# Nanobody variants against Cas2

Target, the CRISPR-associated endoribonuclease Cas2: MAQGRKRYLVAYDIRDSKRLRKVHKTMLGYGWSMQYSVFICDLDVMELIAMKTELAEIIHHAEDSIAMIDIGDPSQRGSGCFQFMGAAIPLPTSGPVIL

Starting nanobody, numbered sequentially along its chain: EVQLVESGGGLVQPGGSLRLSCAASGFTFDVYAMSWVRQAPGKGLEWIGRIYLLHAALYNPSLKSLVTISRDNSKNTLYLQMNSLRAEDTATYYCARVRPGGGGFWYGSIGALDYWGQGTTVTVSS

This is the structural model for those sequences.
Amino acid sequence: MAQGRKRYLVAYDIRDSKRLRKVHKTMLGYGWSMQYSVFICDLDVMELIAMKTELAEIIHHAEDSIAMIDIGDPSQRGSGCFQFMGAAIPLPTSGPVIL
Amino acid sequence: EVQLVESGGGLVQPGGSLRLSCAASGFTFDVYAMSWVRQAPGKGLEWIGRIYLLHAALYNPSLKSLVTISRDNSKNTLYLQMNSLRAEDTATYYCARVRPGGGGFWYGSIGALDYWGQGTTVTVSS
């Protein structure tokens, strides 16, 4: 049984265009893009460690920043905490995917 | 077109080791997470693990001591190293790609996989 996954809002500010593209590509492995530098990630503790490990290999520690905000249990906290202006991106459905 | 071709299967004695390879083509390999899945005769699919874009890998806890997943992005190749093999590890082993956007699903999700190889059969028998 998977330990409870939390939904994270992950936002980053990467000061180099080459590193920015690599961070973006890496984040696609862990979540869904809301904006170029803003992702929604549903992660348990092991998935979070994997993401942090890979991001740490890309970023410049002194210049770049990544914020990871726990926005709660995805099964309980659907889209209710989001407000959008302009074009809105559909939020990902929570819960397990079974074939 | 996306292609995944597994190789390295065969007959191995109990306690033995085997390294499977998966050659990927038709897509930009290094921007996709990848998975290994197996199916024992007469059984359902059992996920083995997922490797992310660089090197981080997460495993099915029941198989963690037996397997190591790695990738060589310069060669577009995914690997599965299996050690201390047992008769119950007899199965067809599949390489699969995590679909775009599928990385947000739990790492053991089979539904996140969009392209599969043909599989390579491993038989563990004395």
């Amino acid at each position: 049984m998977a330990q409870g996954r939390k939904r994270y809002l992950v936002a980053y500010d990467i000061r180099d265009s080459k590193r920015l593209r690599k961070v973006h590509k890496t984040m696609l492995g862990y979540g869904w893009s809301m904006q170029y530098s803003v992702f929604i990630c549903d992660l348990d503790v092991m998935e979070l460690i994997a993401m942090k490990t890979e991001l740490a290999e890309i970023i410049h520690h002194a210049e770049d920043s990544i914020a990871m905000i726990d926005i709660g249990d995805p099964s309980q906290r659907g889209s209710g905490c989001f407000q959008f202006m302009g074009a809105a991106i559909p939020l990902p459905t929570s819960g397990p995917v079974i074939l | 077109e996306v292609q995944l071709v597994e190789s390295g299967g065969g007959l191995v004695q109990p306690g033995g080791s085997l390294r499977l390879s998966c050659a990927a083509s038709g897509f930009t390999f290094d921007v996709y997470a990848m998975s290994w899945v197996r199916q024992a005769p007469g059984k359902g699919l059992e996920w083995i693990g997922r490797i992310y874009l660089l090197h981080a890998a997460l495993y099915n806890p029941s198989l963690k001591s037996l397997v190591t997943i790695s990738r060589d992005n310069s060669k577009n190749t995914l690997y599965l190293q299996m050690n201390s093999l047992r008769a119950e590890d007899t199965a067809t082993y599949y390489c699969a790609r995590v679909r775009p956007g599928g990385g947000g699903f739990w790492y053991g999700s089979i539904g996140a996989l969009d392209y599969w190889g043909q599989g390579t059969t491993v038989t563990v028998s004395s």

All structures and binding effects described here come from computation rather than measurement.

## CDR1 and the helical face

Binder A33, in CDR1, has no steady contact with the target. What does A33→P do?

The swap is computed to be favorable, and this design becomes the parent sequence. P33 rests against target G29, and binder L53 gains a backbone hydrogen bond to target E54. Proline may both fill a small gap and stiffen the loop.

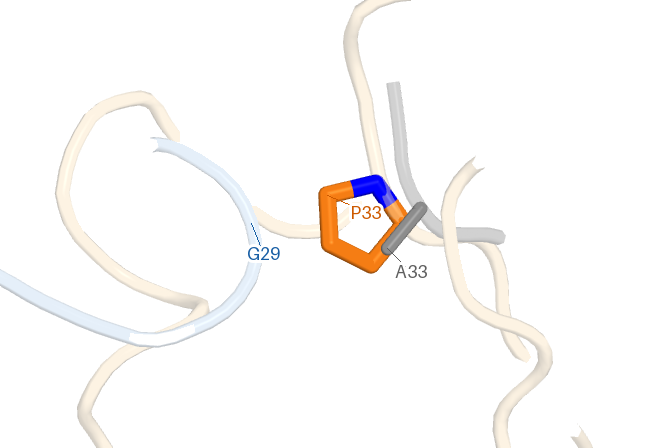
A33→P beside target G29, with the old side chain gray, the new one orange and the target blue. Dashes in these pictures mark polar contacts in a single prediction; the text follows the consensus of the predictions, so the two can differ.

## CDR2 and CDR3

In CDR2, H55 hydrogen-bonds to target E57 and has a backbone hydrogen bond with E54. In CDR3, W106 lies against target M1, A2 and R5 and hydrogen-bonds to M1's backbone. How does H55→K with W106→F fare?

The pair is predicted to stabilize the complex and is carried forward. K55 keeps only the backbone bond, while F106 keeps the packing without the hydrogen bond. The contacts do not explain the gain, though lysine's charge may suit the acidic helix.

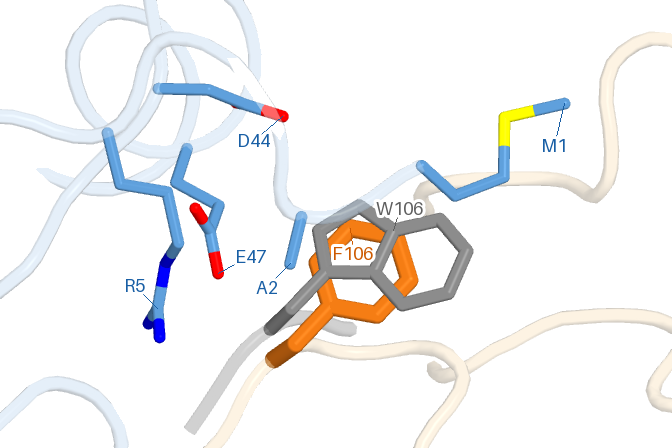
W106→F near target M1, A2 and R5.

Binder L54 nestles among target K22, E54 and I58, and binder I110 touches target L99. What follows from L54→A with I110→L?

This design is computed to be strongly unfavorable, with no reliable bound arrangement. Alanine may be too short to fill the space between the helices, but neither swap is tested alone.

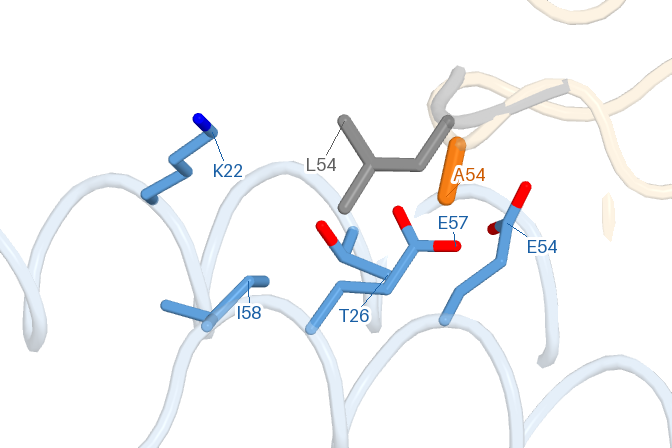
L54→A laid onto the earlier pose, near target K22, E54 and I58.

Binder K55 has a backbone hydrogen bond with target E54. What if K55→H restores histidine?

The reversal is predicted to destabilize the complex greatly. H55 keeps that bond and touches target E57, while binder F106 loses contact with target R5. Histidine is mostly uncharged, so the cost plausibly reflects lost attraction to the nearby glutamates.

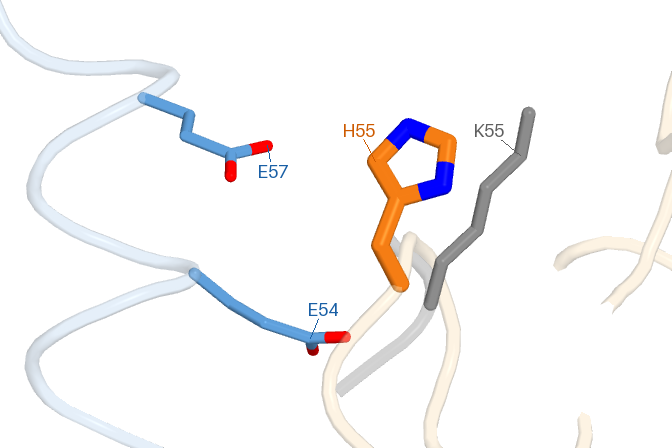
K55→H beside target E54 and E57.

Binder F106 lies against target M1, A2 and R5. What does F106→W do alone?

It is computed to be roughly neutral, and the parent sequence stands. Tryptophan touches the same residues, so either ring seems adequate here. The two reversals point to K55 as the source of the earlier pair's gain.

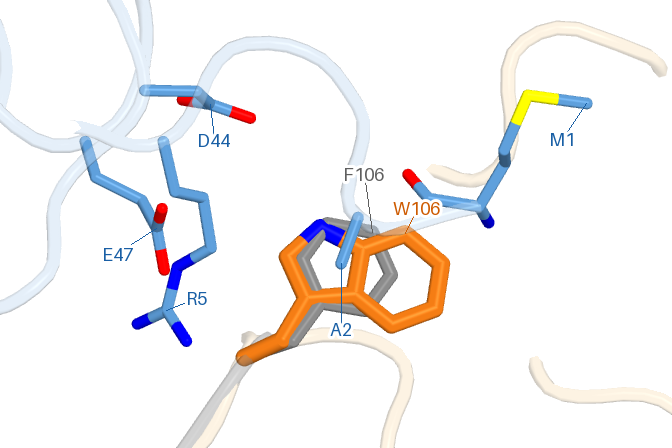
F106→W near target M1, A2 and R5.

Binder I110 touches target L99. How does I110→Y fare?

The swap is computed to be highly unfavorable. Y110 finds no steady partner, and binder L58 loses contact with target A50. The larger ring probably fits poorly in isoleucine's place.

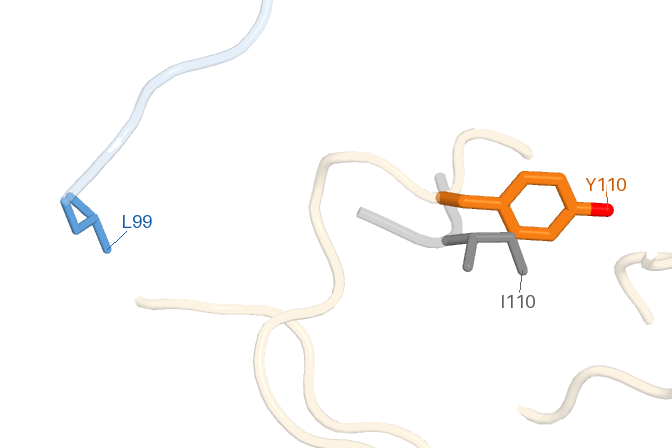
I110→Y with target L99.

Binder F105 rests on target W32, and F106 on target M1, A2 and R5. What comes of F105→E with F106→W?

Together they are predicted to stabilize the complex, and both enter the parent sequence. E105 only grazes target R5, W32 and E47, while W106 keeps the packing and bonds to M1's backbone. Since F106→W alone changes little, glutamate likely makes the difference, perhaps by favoring water exposure or helping tryptophan settle.

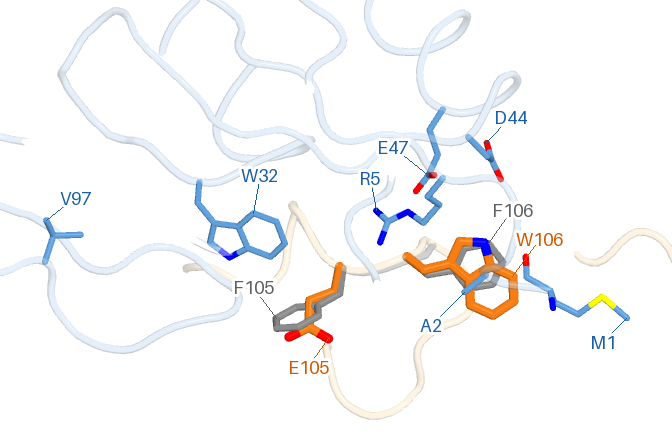
F105→E and F106→W near target M1, R5, W32 and E47.

## The helical face and the target's N-terminus

Binder L54 contacts target K22, E54 and I58, while W106 holds the target's N-terminus. What is the effect of L54→K with W106→F?

A large destabilization of the complex is predicted, and the binder cannot be placed with confidence. Phenylalanine is tolerated at 106 in an earlier background, so suspicion falls on lysine, which would bring charge into a partly nonpolar site beside target K22.

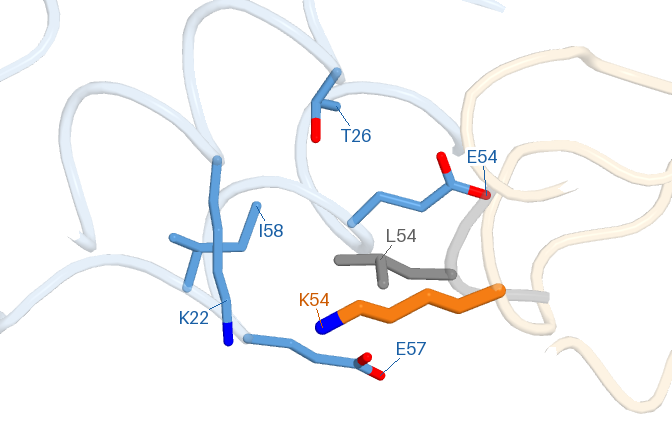
L54→K near target K22, E54 and I58.

Binder G104 has a backbone hydrogen bond with target R5. What if G104→M accompanies L54→R at that same helical site?

The result is computed to be strongly unfavorable. R54 forms a salt bridge with target E57 but leaves K22. M104 keeps the backbone bond and reaches target G31, W32, C41, D42 and P92. However, binder G101 loses its backbone hydrogen bond to target W32, and L53 leaves target K25. The added bulk may displace the loops.

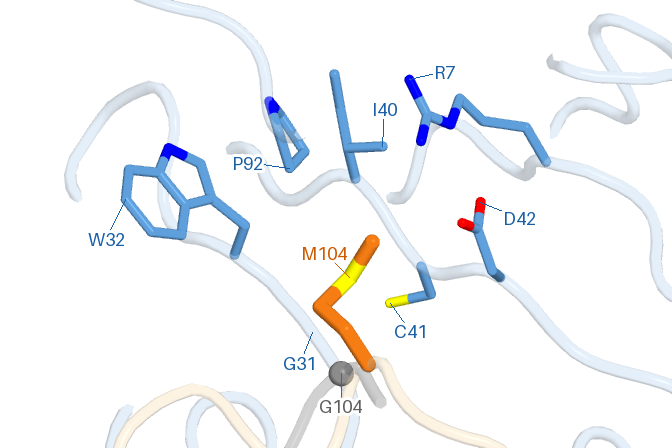
G104→M among target G31, W32, D42 and P92.

In CDR1, V31 leans on target K25. Does V31→L matter?

Predicted stability is about unchanged, so the parent sequence keeps valine. Leucine touches the same lysine, and its extra carbon apparently adds little.

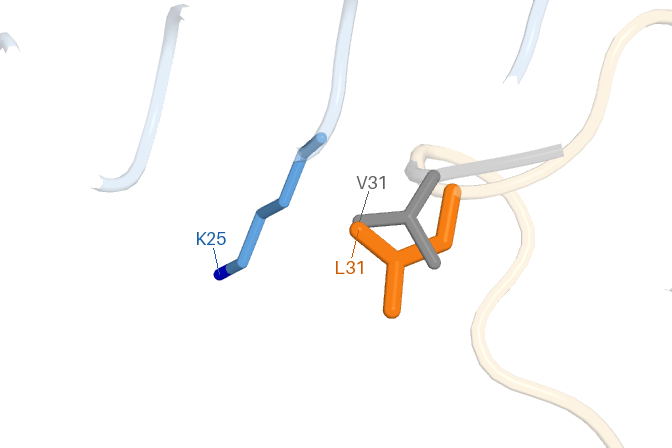
V31→L beside target K25.

Binder L54 sits against target K22, E54 and I58, and L58 against target M46, E47 and A50. How do L54→D and L58→R fare together?

They are predicted to destabilize the complex severely, leaving no dependable pose. Both replace nonpolar packing with charge, and aspartate may also repel target E54.

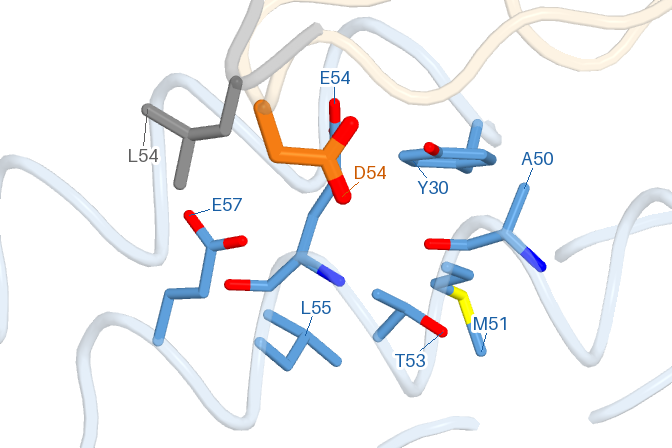
L54→D laid onto the earlier pose, near target Y30, A50 and E54.

What happens when L54→K, at the site beside target I58, is paired with G104→Q, at the backbone contact with target R5?

This combination is computed to be very unfavorable, and its bound position is uncertain. Both designs containing K54 behave this way, which suggests a need for leucine, although glutamine may contribute.

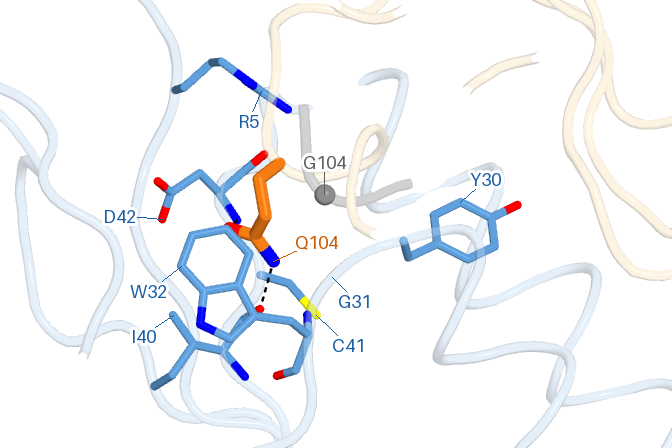
G104→Q near target R5, W32 and D42.

## The CDR3 tip and CDR2 packing

Binder G104 bonds to target R5, and W106 covers target M1, A2 and R5. What do G104→S and W106→G do?

They are predicted to destabilize the complex sharply. S104 retains the backbone bond, but G106 merely brushes target R5 and E47, and binder G101 loses its bond to target W32. New contacts elsewhere apparently cannot offset these losses.

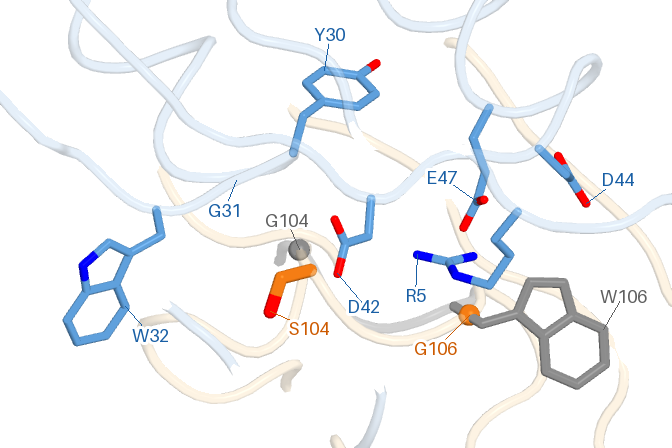
G104→S and W106→G near target R5, W32 and E47.

Binder Y107 touches target E47, next to W106 on the target's N-terminus. How does W106→S with Y107→R compare with the parent sequence?

It is computed to be far less favorable. R107 forms salt bridges with target D44 and E47, while S106 hardly reaches target R5 and E47. Charge pairs must compete with water, and these may not repay the lost aromatic packing.

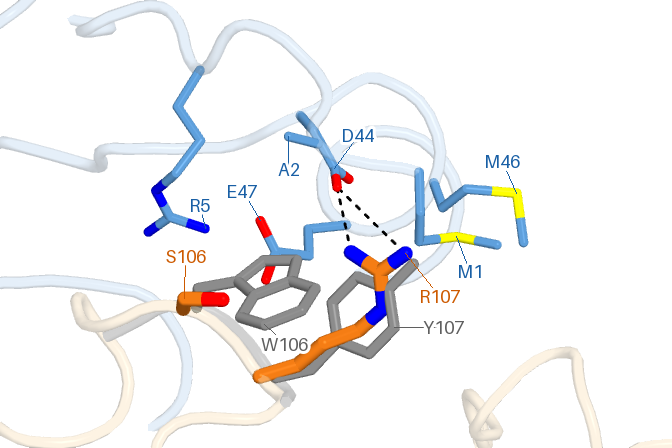
W106→S and Y107→R near target R5, D44 and E47.

Binder L53 rests on target K25, and W106 on target M1, A2 and R5. What about L53→V with W106→S?

This design is computed to be strongly unfavorable. V53 touches target T26 instead, and S106 retains only R5. The missing ring is again a plausible cause, though valine's share is unknown.

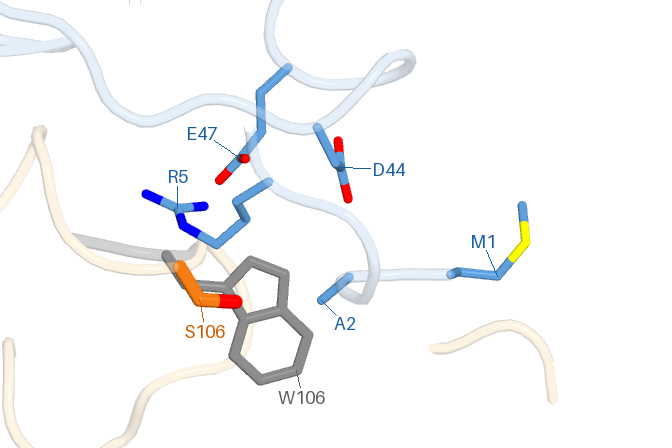
W106→S near target M1, A2 and R5.

Binder G104 bonds to target R5, and E105 skims target R5, W32 and E47. What results from G104→Y with E105→F?

The pair is predicted to destabilize the complex. Y104 adds packing and hydrogen bonds to target R7 and D42, and F105 meets target V97 and L99. Yet binder G101 loses its bond to target W32, suggesting that a side chain at 104 alters the loop's shape.

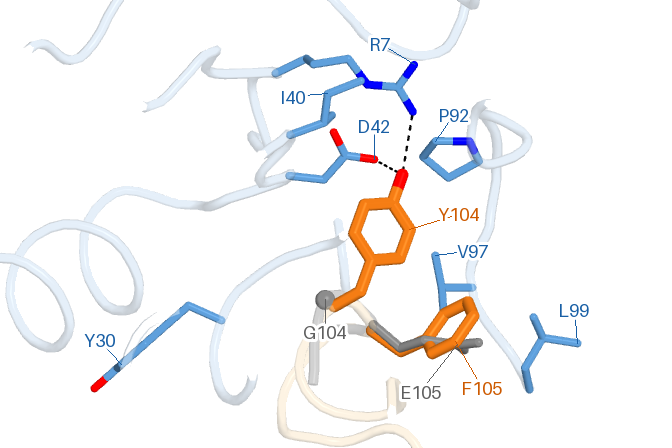
G104→Y and E105→F near target R7, D42, V97 and L99.

Binder A56 fits against target A50 and E54, and W106 against the target's N-terminus. How does A56→R with W106→Y fare?

The outcome is computed to be highly unfavorable. R56 keeps alanine's contacts and adds target T53, while Y106 preserves tryptophan's packing and hydrogen bond. These contacts do not account for the loss.

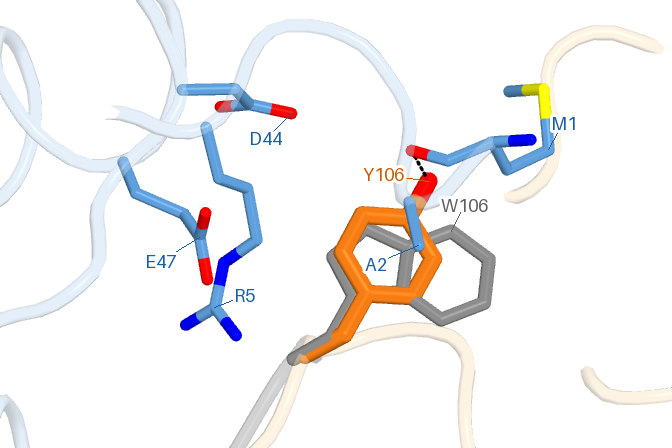
W106→Y near target M1, A2 and R5.

Binder E105 lightly touches target R5, W32 and E47, while W106 bonds to target M1. What if E105→Y and W106→Y come together?

This design is computed to be unfavorable. Y105 lies against target W32 and V97, but Y106 holds only R5. Losing the glutamate, the grip on target M1 and A2, or both could be responsible.

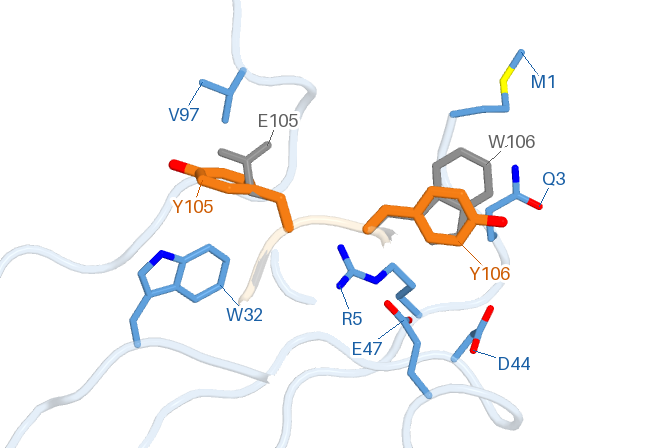
E105→Y and W106→Y near target M1, R5, W32 and V97.

Binder L53 contacts target K25, and G103 just brushes the target from L28 to G31. What do L53→R and G103→L do?

They are predicted to destabilize the complex greatly. The binder shifts, R53 lies close to the similarly charged target K25, and L103 scarcely meets target W32. Binder R50 gains a salt bridge to target E47, but G101 loses its bond to target W32. Repulsion and crowding may both contribute.

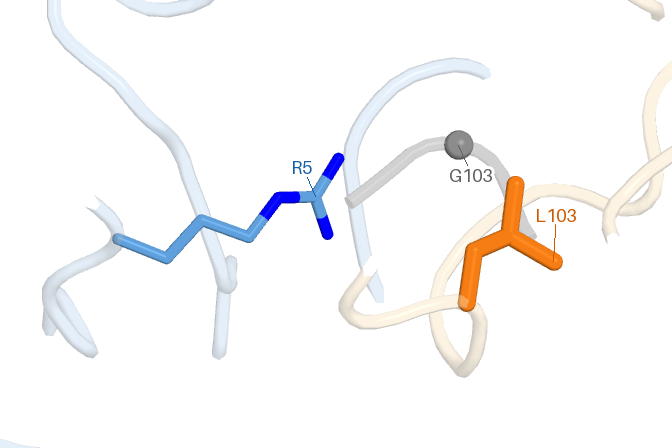
G103→L near target R5, with the old binder laid onto the new pose.

## The whole interface

The best design carries A33→P, H55→K and F105→E. It is computed to be far more favorable than the start, with a confidently predicted interface.

Its sequence: EVQLVESGGGLVQPGGSLRLSCAASGFTFDVYPMSWVRQAPGKGLEWIGRIYLLKAALYNPSLKSLVTISRDNSKNTLYLQMNSLRAEDTATYYCARVRPGGGGEWYGSIGALDYWGQGTTVTVSS

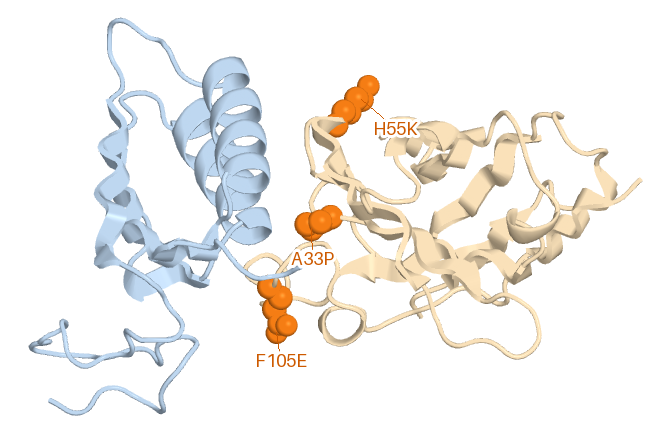
The final complex, with the target pale blue, the binder pale orange and side chains that differ from the start as orange spheres.

Against the Cas2 helices, the predictions favor nonpolar packing from binder Y52, L53, L54, A56 and L58, with a positive K55 near the target's glutamates. In CDR1 they favor proline at 33 and accept valine or leucine at 31.

In CDR3, they favor glutamate at 105, a large aromatic at 106 against the target's N-terminus, Y107 against target E47, and isoleucine over tyrosine at 110. Binder G101 and G104 supply backbone hydrogen bonds to target W32 and R5.

The predictions disfavor designs that put charge at binder 53, 54, 56 or 58, shrink 54 or 106, or add side chains at 103 or 104, though this evidence comes from paired swaps. Extra salt bridges or packing do not rescue the designs that give up these features.